# An antibody Fv against the DsbD N-terminal domain

The target is the thiol:disulfide interchange protein DsbD N-terminal domain-containing protein from an Acidobacteriota bacterium.

Target sequence: MRPFAAALIVLAPAAAMAISDHFAVSAAYVPPAKPRAAASVAVTFIANDPDVKINQEPAPRLKLDPEQSVLVDRQAPPAPLKGDSAGEPKYLDPSLPVAFPVALNPKAPKGEQPVKGTVTYFYCSKREGWCKKGSSEVAFTVAVP

Starting Fv, numbered sequentially along each chain: VH: QVQLQESGPGLVAPSQSLSITCTVSGFSLTEYRVNWVRQPPGKGLEWLGMIADNGNTYYNSALKSRLSISKDNSKSQVFLKMNSLHTDDTARYYCARFDDDFDYYWGQGTTLTVSS VL: DIVLTQSPASLSASVGETVTITCRASGNIGLGLAWYQQKQGKSPQLLVYYVFFLDDGVPSRFSGSGSGTQYSLKINSLQPDDFGSYYCQHFSDDLITFGGGTKLEIK

The two are predicted to dock like this:
Amino acid sequence: MRPFAAALIVLAPAAAMAISDHFAVSAAYVPPAKPRAAASVAVTFIANDPDVKINQEPAPRLKLDPEQSVLVDRQAPPAPLKGDSAGEPKYLDPSLPVAFPVALNPKAPKGEQPVKGTVTYFYCSKREGWCKKGSSEVAFTVAVP
Amino acid sequence: QVQLQESGPGLVAPSQSLSITCTVSGFSLTEYRVNWVRQPPGKGLEWLGMIADNGNTYYNSALKSRLSISKDNSKSQVFLKMNSLHTDDTARYYCARFDDDFDYYWGQGTTLTVSS
Amino acid sequence: DIVLTQSPASLSASVGETVTITCRASGNIGLGLAWYQQKQGKSPQLLVYYVFFLDDGVPSRFSGSGSGTQYSLKINSLQPDDFGSYYCQHFSDDLITFGGGTKLEIK
């Protein structure tokens, strides 16, 4: 039997949780499923308050630390903000991560590379009748082949 | 520590030209747009125009024939020029940075009086 | 060119009341609307952007609503510090337009 040494390595880099008043936010790099598929950064939001929800419009955005050179941002330009005809916001499904398209920089150093970024998102409380912008720092590791 | 500060002549005669300078600090004009807005005494805000990070300019269509906006990136200065002044051009003139991330920064404004 | 029409032009209300200021756009502007507060002698300050979203430090008794061409700013439980002028603003990539303003006076 193989020892659990690999499991301890997987647990060593605790993902830094950025905590706002209303959300804990974490990110993970997701490599391409096949050679030509896009990679992504998957961002998970954990609401501290079930009444507070993240808006579909404006959509969340990821800004990678400008000093990092591991990933290249592949997000589409922001869509025009049309609003809902009913005058009420539509919300993301909180059980699903948000995927931000990226690519590995061809010149990225090999091995485990730390990457930081900032996720901006918009959210409302229906019960309390307010809406706010959120901004959370995220940190994750990219295994560069 | 983003700051914008306007400086101008204060008093100008009708039919003359206006030149106001916006000096910025805490950011680069190669990365951010700068807007000009004026407010006549006791009246509302009026957008005059903008100079983009790449140097493209956009103007209020009602005033376009009299306006020119330019900048010097190395001196961190943006310039508003307006020709053929009328007494109706008496106002407080602001430069402002309106970010896509909704961090908005205004100068203190400078008053222009157009009077004989 | 989008024109914004604010109403009322002026408004008097007592502390503790709820007031609503409206902004009508000449065409569909989606979420491209913001609200500003301006106190006398001061630069304008952003209150609300993208119709709904409060700027940092803005009390939650302020709220924005609307879609298409009809937009509102609501101030619940009016406080003495809320007196001043209010402007709606439309913004797009190339152009910015302000409404004519609403002066709010506390009785």

Every structure here, and every rise or fall in binding, is a computed estimate rather than a measurement.

## The CDR loops around Leu81 and Phe122

Were the binder to take on H:Phe102 to Ala, L:Leu31 to Ile and L:Ile96 to Trp, the predicted result would be weaker binding. In the parent, the best design so far, H:Phe102 packs on Phe122 (unprefixed residues are the target's). L:Leu31 lies against Glu57, Leu81 and Gly83 and shares a backbone hydrogen bond with Leu81, while L:Ile96 has no steady partner. The variant cannot be placed reliably, so its contacts are unknown.

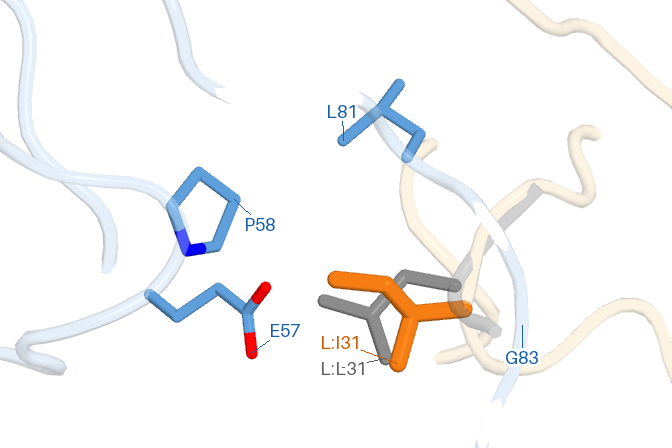
L:Leu31 to Ile near Glu57, Pro58, Leu81 and Gly83, with the old side chain gray, the new one orange and target residues blue. In every panel, a dashed line is a polar contact in that particular model; the discussion ignores those that don't recur across predictions.

Next come H:Asp101 to Ile, L:Tyr50 to Leu and L:Phe53 to Tyr. Predicted verdict: a large loss. The parent's H:Asp101 hydrogen-bonds to Lys133 through its backbone, L:Tyr50 rests on Pro58 and Leu81, and L:Phe53 nestles among Asn55, Pro58, Phe122, Cys131 and Lys132. An added hydroxyl may suit that largely nonpolar site poorly, but no dependable pose emerges to support this.

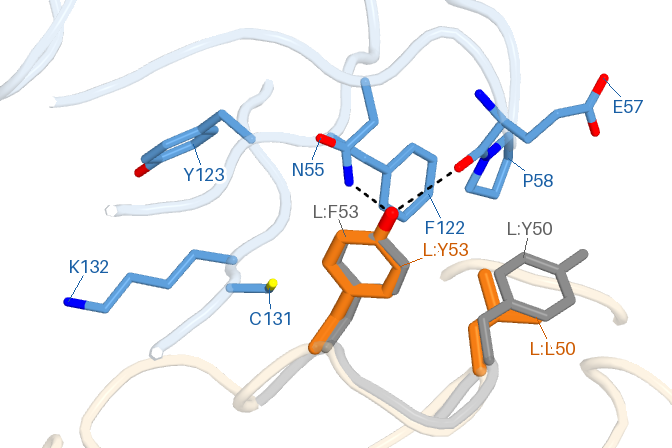
L:Phe53 to Tyr and L:Tyr50 to Leu near Asn55, Pro58, Phe122 and Cys131.

The variant with H:Asp101 to Val and L:Leu31 to Val is set against the parent, and its modelled binding is inferior. Its position on the target is uncertain. Valine is shorter than leucine and branches beside the backbone, so it may not reproduce the fit against Leu81.

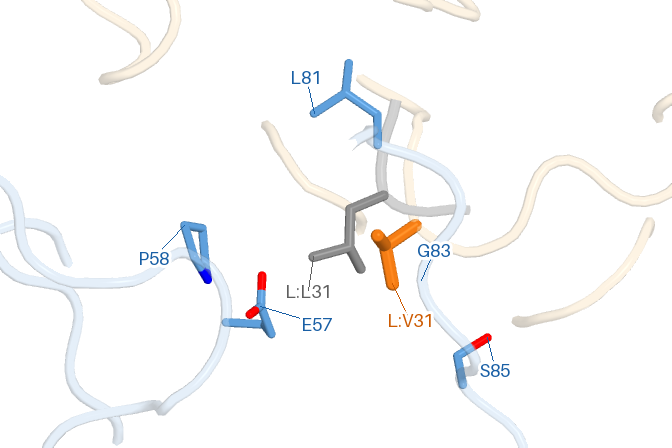
L:Leu31 to Val near Glu57, Leu81 and Gly83.

With L:Leu31 to Ile and L:Phe52 to Lys, binding would be expected to fall sharply. The parent's L:Phe52 packs on Cys131 from CDR-L2, and lysine replaces its ring with a flexible, charged chain. The model finds no trustworthy arrangement, and either mutation could be responsible.

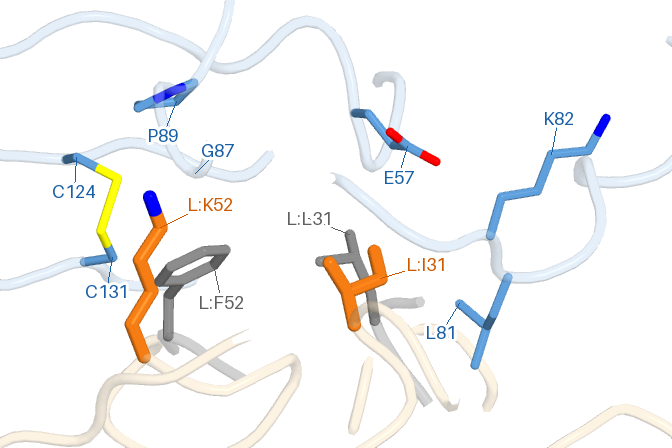
L:Leu31 to Ile and L:Phe52 to Lys near Glu57, Leu81 and Cys131.

For L:Gly30 to Ala with L:Phe52 to Val, the computed verdict is a loss. L:Gly30 only grazes Leu81 and Lys82 in the parent. Alanine restricts the loop's backbone and valine has less reach toward Cys131, but without a settled pose the cause stays open. The starting design remains the parent.

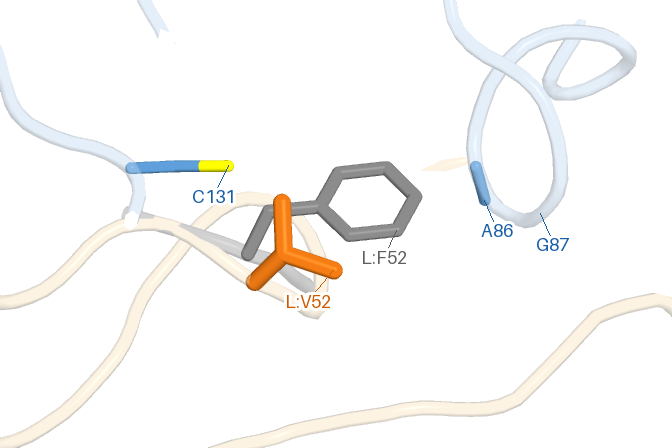
L:Phe52 to Val near Ala86, Gly87 and Cys131.

## Lys133, Lys63 and the neighbouring strands

Set against the parent, the variant with H:Glu31 to Met, L:Tyr49 to Gln and L:Asp55 to Glu shows superior predicted binding. L:Asp55 had no steady contact, whereas the longer glutamate packs on Lys133 and forms a salt bridge with it. Framework residue L:Gln49 keeps the tyrosine's contact with Phe122 but gives up Lys133. Neither residue at H:31 engages the target steadily.

The pose also shifts: H:Asp101 meets Lys63, H:Phe102 reaches Pro58, L:Ser60 leaves Trp130, and H:Arg97 comes close to the like charge of Lys63. The salt bridge plausibly helps, though it is not tested alone. All three mutations enter the parent.

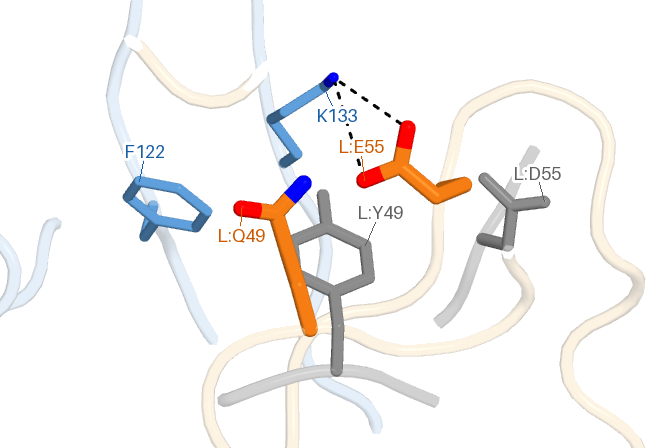
L:Tyr49 to Gln and L:Asp55 to Glu beside Phe122 and Lys133.

Were this parent to adopt H:Asp101 to Gln and L:Tyr50 to Leu, the expected result would be a loss of binding. Glutamine packs on Arg61 and Lys63 and hydrogen-bonds to Thr120 and the Thr118 backbone, but forfeits the aspartate's salt bridge with Lys63. H:Asp103 loses its bridge to that lysine too. L:Leu50 keeps Pro58 and Phe122 but misses Leu81. The new hydrogen bonds apparently do not repay the lost charge pairing and packing.

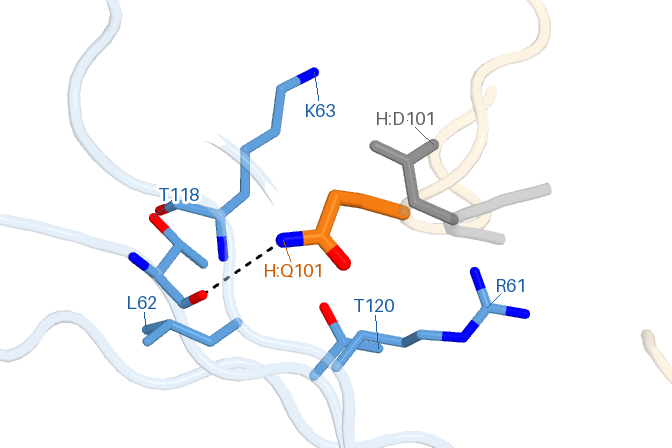
H:Asp101 to Gln among Arg61, Lys63, Thr118 and Thr120.

The next step combines L:Phe53 to Leu with L:Asp56 to Glu. Modelled verdict: a heavy loss, with no reliable pose. L:Asp56 merely brushes Lys133 in the parent, so suspicion falls on removing the well-surrounded ring of L:Phe53.

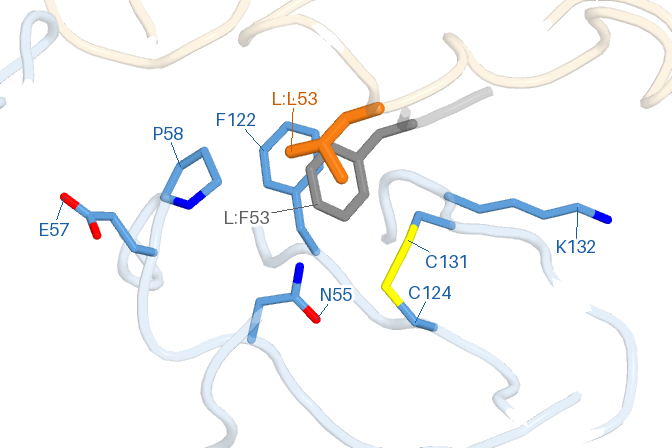
L:Phe53 to Leu among Asn55, Pro58, Phe122, Cys131 and Lys132.

The variant carrying H:Tyr32 to Asp and L:Phe52 to Lys is compared with the parent, and its computed binding is superior. The tyrosine hardly reached Lys63, whereas aspartate forms a salt bridge with it. L:Lys52 still packs on Cys131, so that contact needs no ring. L:Phe53 adds Cys124, although H:Asp103 loses its bridge to Lys63 and L:Leu31 its packing on Leu81.

Both mutations are carried forward. L:Lys52 earlier accompanied a large loss alongside L:Ile31, which shows that a mutation's partners and parent matter when judging it.

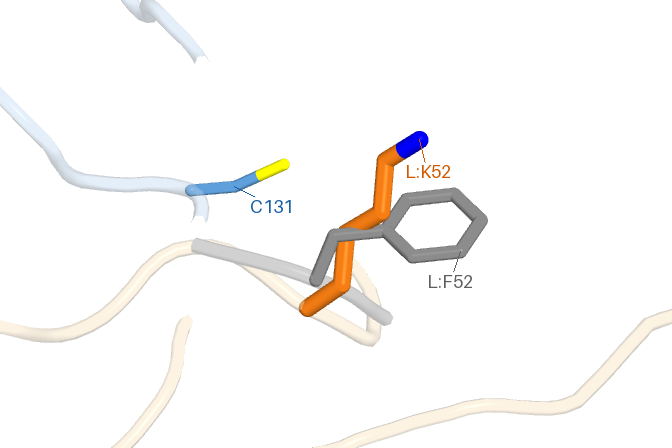
L:Phe52 to Lys beside Cys131.

## CDR-H3 and CDR-L2 along the strands

Introducing H:Asp101 to Phe, L:Phe53 to Thr and L:Glu55 to Val would bring a steep drop in predicted binding. In a shifted pose, H:Phe101 leaves Lys63 for Arg61, Gln75 and Thr120. The small L:Thr53 touches Phe122, Lys132 and Lys133 but abandons Asn55, Pro58, Cys124 and Cys131. L:Val55 loses the salt bridge to Lys133, and L:Leu54 its backbone hydrogen bond there. Much of CDR-L2's hold seems to go at once.

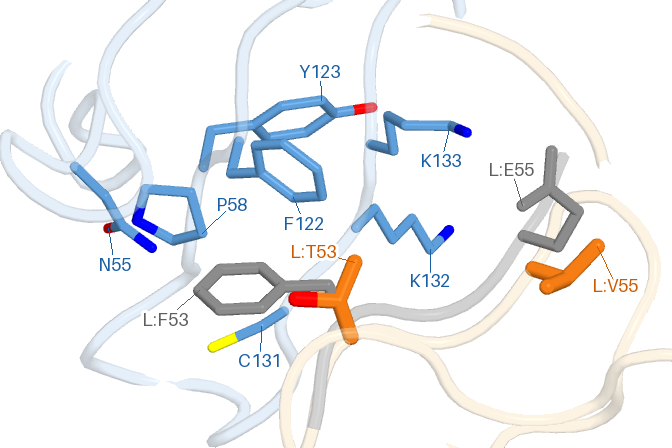
L:Phe53 to Thr and L:Glu55 to Val near Pro58, Phe122, Cys131 and Lys133.

For H:Asp101 to Leu with L:Gln49 to Tyr, the predicted verdict is a large loss. Leucine trades Lys63 for Arg61 and Thr120, with a backbone hydrogen bond to Lys133. Where glutamine made only glancing contact, tyrosine packs on Phe122 and Lys133 and hydrogen-bonds to the latter's backbone. H:Asp100 gains a salt bridge to Arg61, but H:Asp99 loses one to Lys63, L:Phe53 loses Asn55, and L:Leu54 loses its backbone bond to Lys133. Local gains may come at the neighbours' expense.

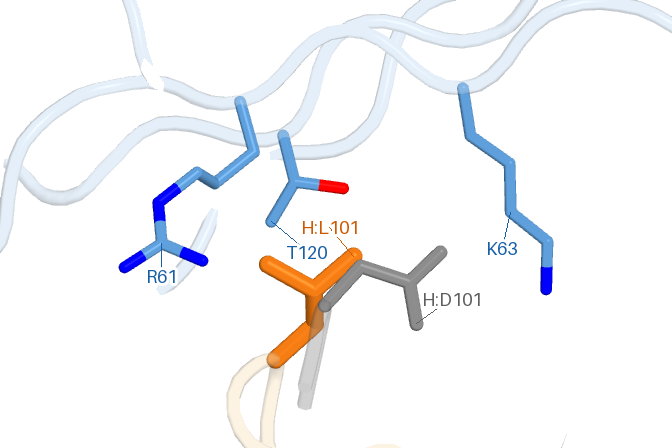
H:Asp101 to Leu near Arg61, Lys63 and Thr120.

Against the same parent, H:Phe102 to Ala with L:Gln49 to Tyr gives inferior modelled binding. Alanine keeps Phe122 and the backbone hydrogen bond to Lys133, and now packs on that lysine, but no longer reaches Arg61 or Thr120. L:Tyr49 packs on Phe122 without evidently making up for the missing ring.

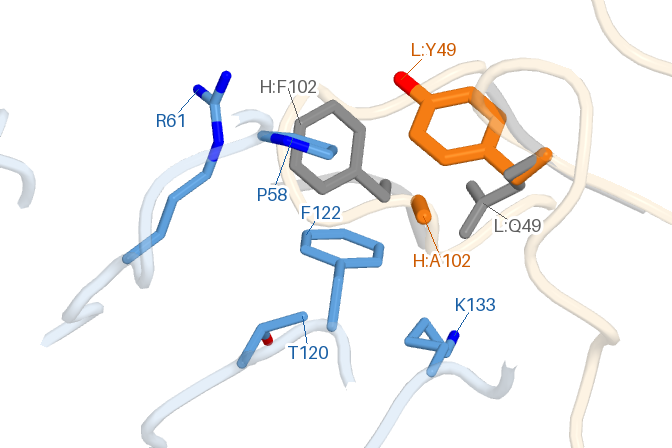
H:Phe102 to Ala and L:Gln49 to Tyr near Arg61, Thr120, Phe122 and Lys133.

Were the binder to take on H:Asp32 to Gln and L:Phe53 to Leu, binding would be predicted to weaken greatly. The H:32 salt bridge to Lys63 becomes a hydrogen bond, and leucine retains Pro58, Phe122 and Cys131 but loses Asn55, Cys124 and Lys132. As the pose shifts, H:Met31 meets Lys63 and Pro66, while H:Asp99 loses its bridge to Lys63 and L:Lys52 leaves Cys131. Hydrophobicity alone seems insufficient at L:53.

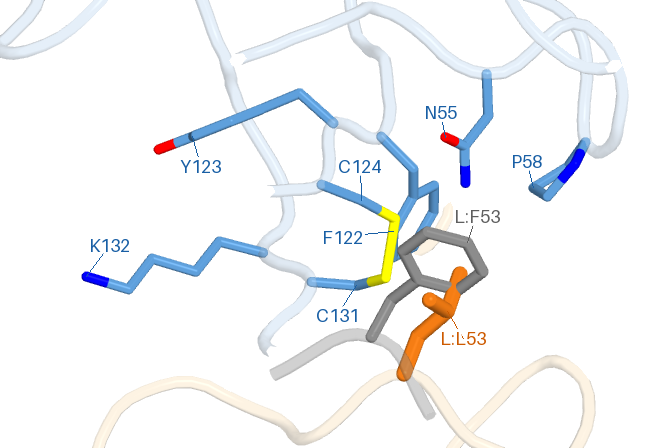
L:Phe53 to Leu near Asn55, Pro58, Phe122, Cys124, Cys131 and Lys132.

Now H:Phe98 to Glu is paired with L:Glu55 to Leu. Computed verdict: a gain. Neither residue at H:98 has a steady target contact, and L:Leu55 surrenders the salt bridge and only skims Lys133. Elsewhere, H:Asp101 packs on and hydrogen-bonds to Thr120, L:Leu31 reaches Ser85, and H:Phe102 loses its backbone bond to Lys133. The mutated residues' own contacts do not explain the gain, but the L:55 salt bridge is evidently dispensable here. Both mutations join the parent.

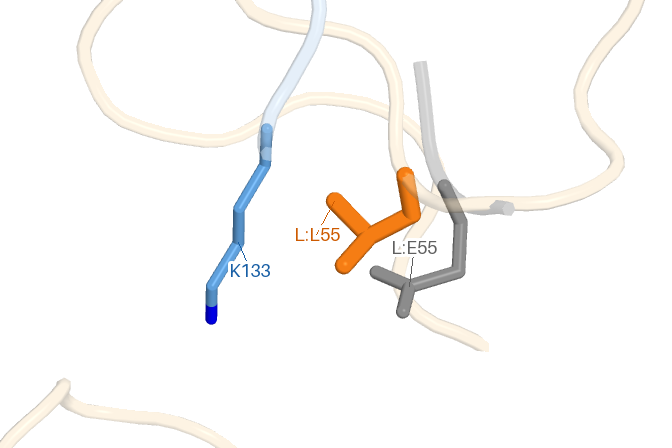
L:Glu55 to Leu beside Lys133.

## The light chain at Glu57 and Pro58

The variant with L:Leu31 to Asn and L:Tyr50 to Met is set against this parent, and its predicted binding is far inferior. It adopts a different pose. Leucine lay against Glu57 and Ser85 with a backbone bond to Leu81; asparagine instead hydrogen-bonds to Asn55, packs on Asn55 and Pro89, and pairs its backbone with Glu57. L:Met50 keeps Phe122 but exchanges Pro58 for Cys131. The original pair may help set the light chain's position.

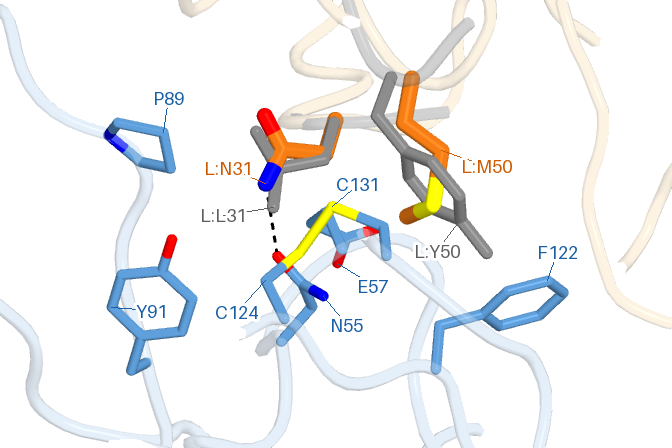
L:Leu31 to Asn and L:Tyr50 to Met near Asn55, Glu57, Pro89, Phe122 and Cys131, with the old binder laid onto the new pose.

## The whole interface

The best design carries H:Met31, H:Asp32, H:Glu98, L:Gln49, L:Lys52 and L:Leu55. It is predicted to bind far better than the start, with a confidently modelled interface.

Final sequence: VH: QVQLQESGPGLVAPSQSLSITCTVSGFSLTMDRVNWVRQPPGKGLEWLGMIADNGNTYYNSALKSRLSISKDNSKSQVFLKMNSLHTDDTARYYCAREDDDFDYYWGQGTTLTVSS VL: DIVLTQSPASLSASVGETVTITCRASGNIGLGLAWYQQKQGKSPQLLVQYVKFLLDGVPSRFSGSGSGTQYSLKINSLQPDDFGSYYCQHFSDDLITFGGGTKLEIK

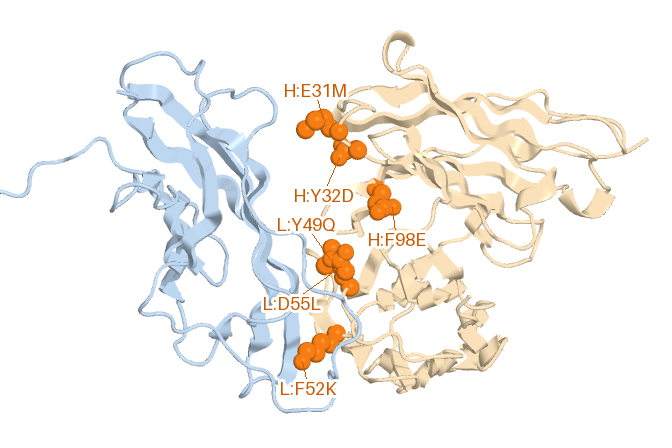
The final complex, with the target pale blue, the binder pale orange and side chains that differ from the start as orange spheres.

The predictions favor a light-chain core built on phenylalanine at L:53, amid Asn55, Pro58, Phe122, Cys124, Cys131 and Lys132. Around it they favor tyrosine at L:50 over Pro58 and Phe122, leucine at L:31 against Glu57 and Ser85, and backbone hydrogen bonds from L:31 to Leu81 and from L:54 to Cys131 and Lys133. Lysine serves at L:52, and framework serines L:60 and L:67 border the site at Trp130 and at Ser85 and Ala86.

Toward the target's lysines and Thr120, they favor acidic and polar side chains. In the final model, H:Asp101 hydrogen-bonds to Thr120, while Lys133 takes a salt bridge from H:Asp103 and a hydrogen bond from L:Gln49. H:Asp32 arrived with a bridge to Lys63, though that is not among the final contacts and H:Arg97 remains near the same positive charge.

The computed results argue against replacing L:Phe53, L:Tyr50, L:Leu31 or H:Asp101, even conservatively, and against shrinking H:Phe102 or restoring L:Tyr49. Because every step combines mutations, these preferences rest on recurring patterns rather than isolated effects.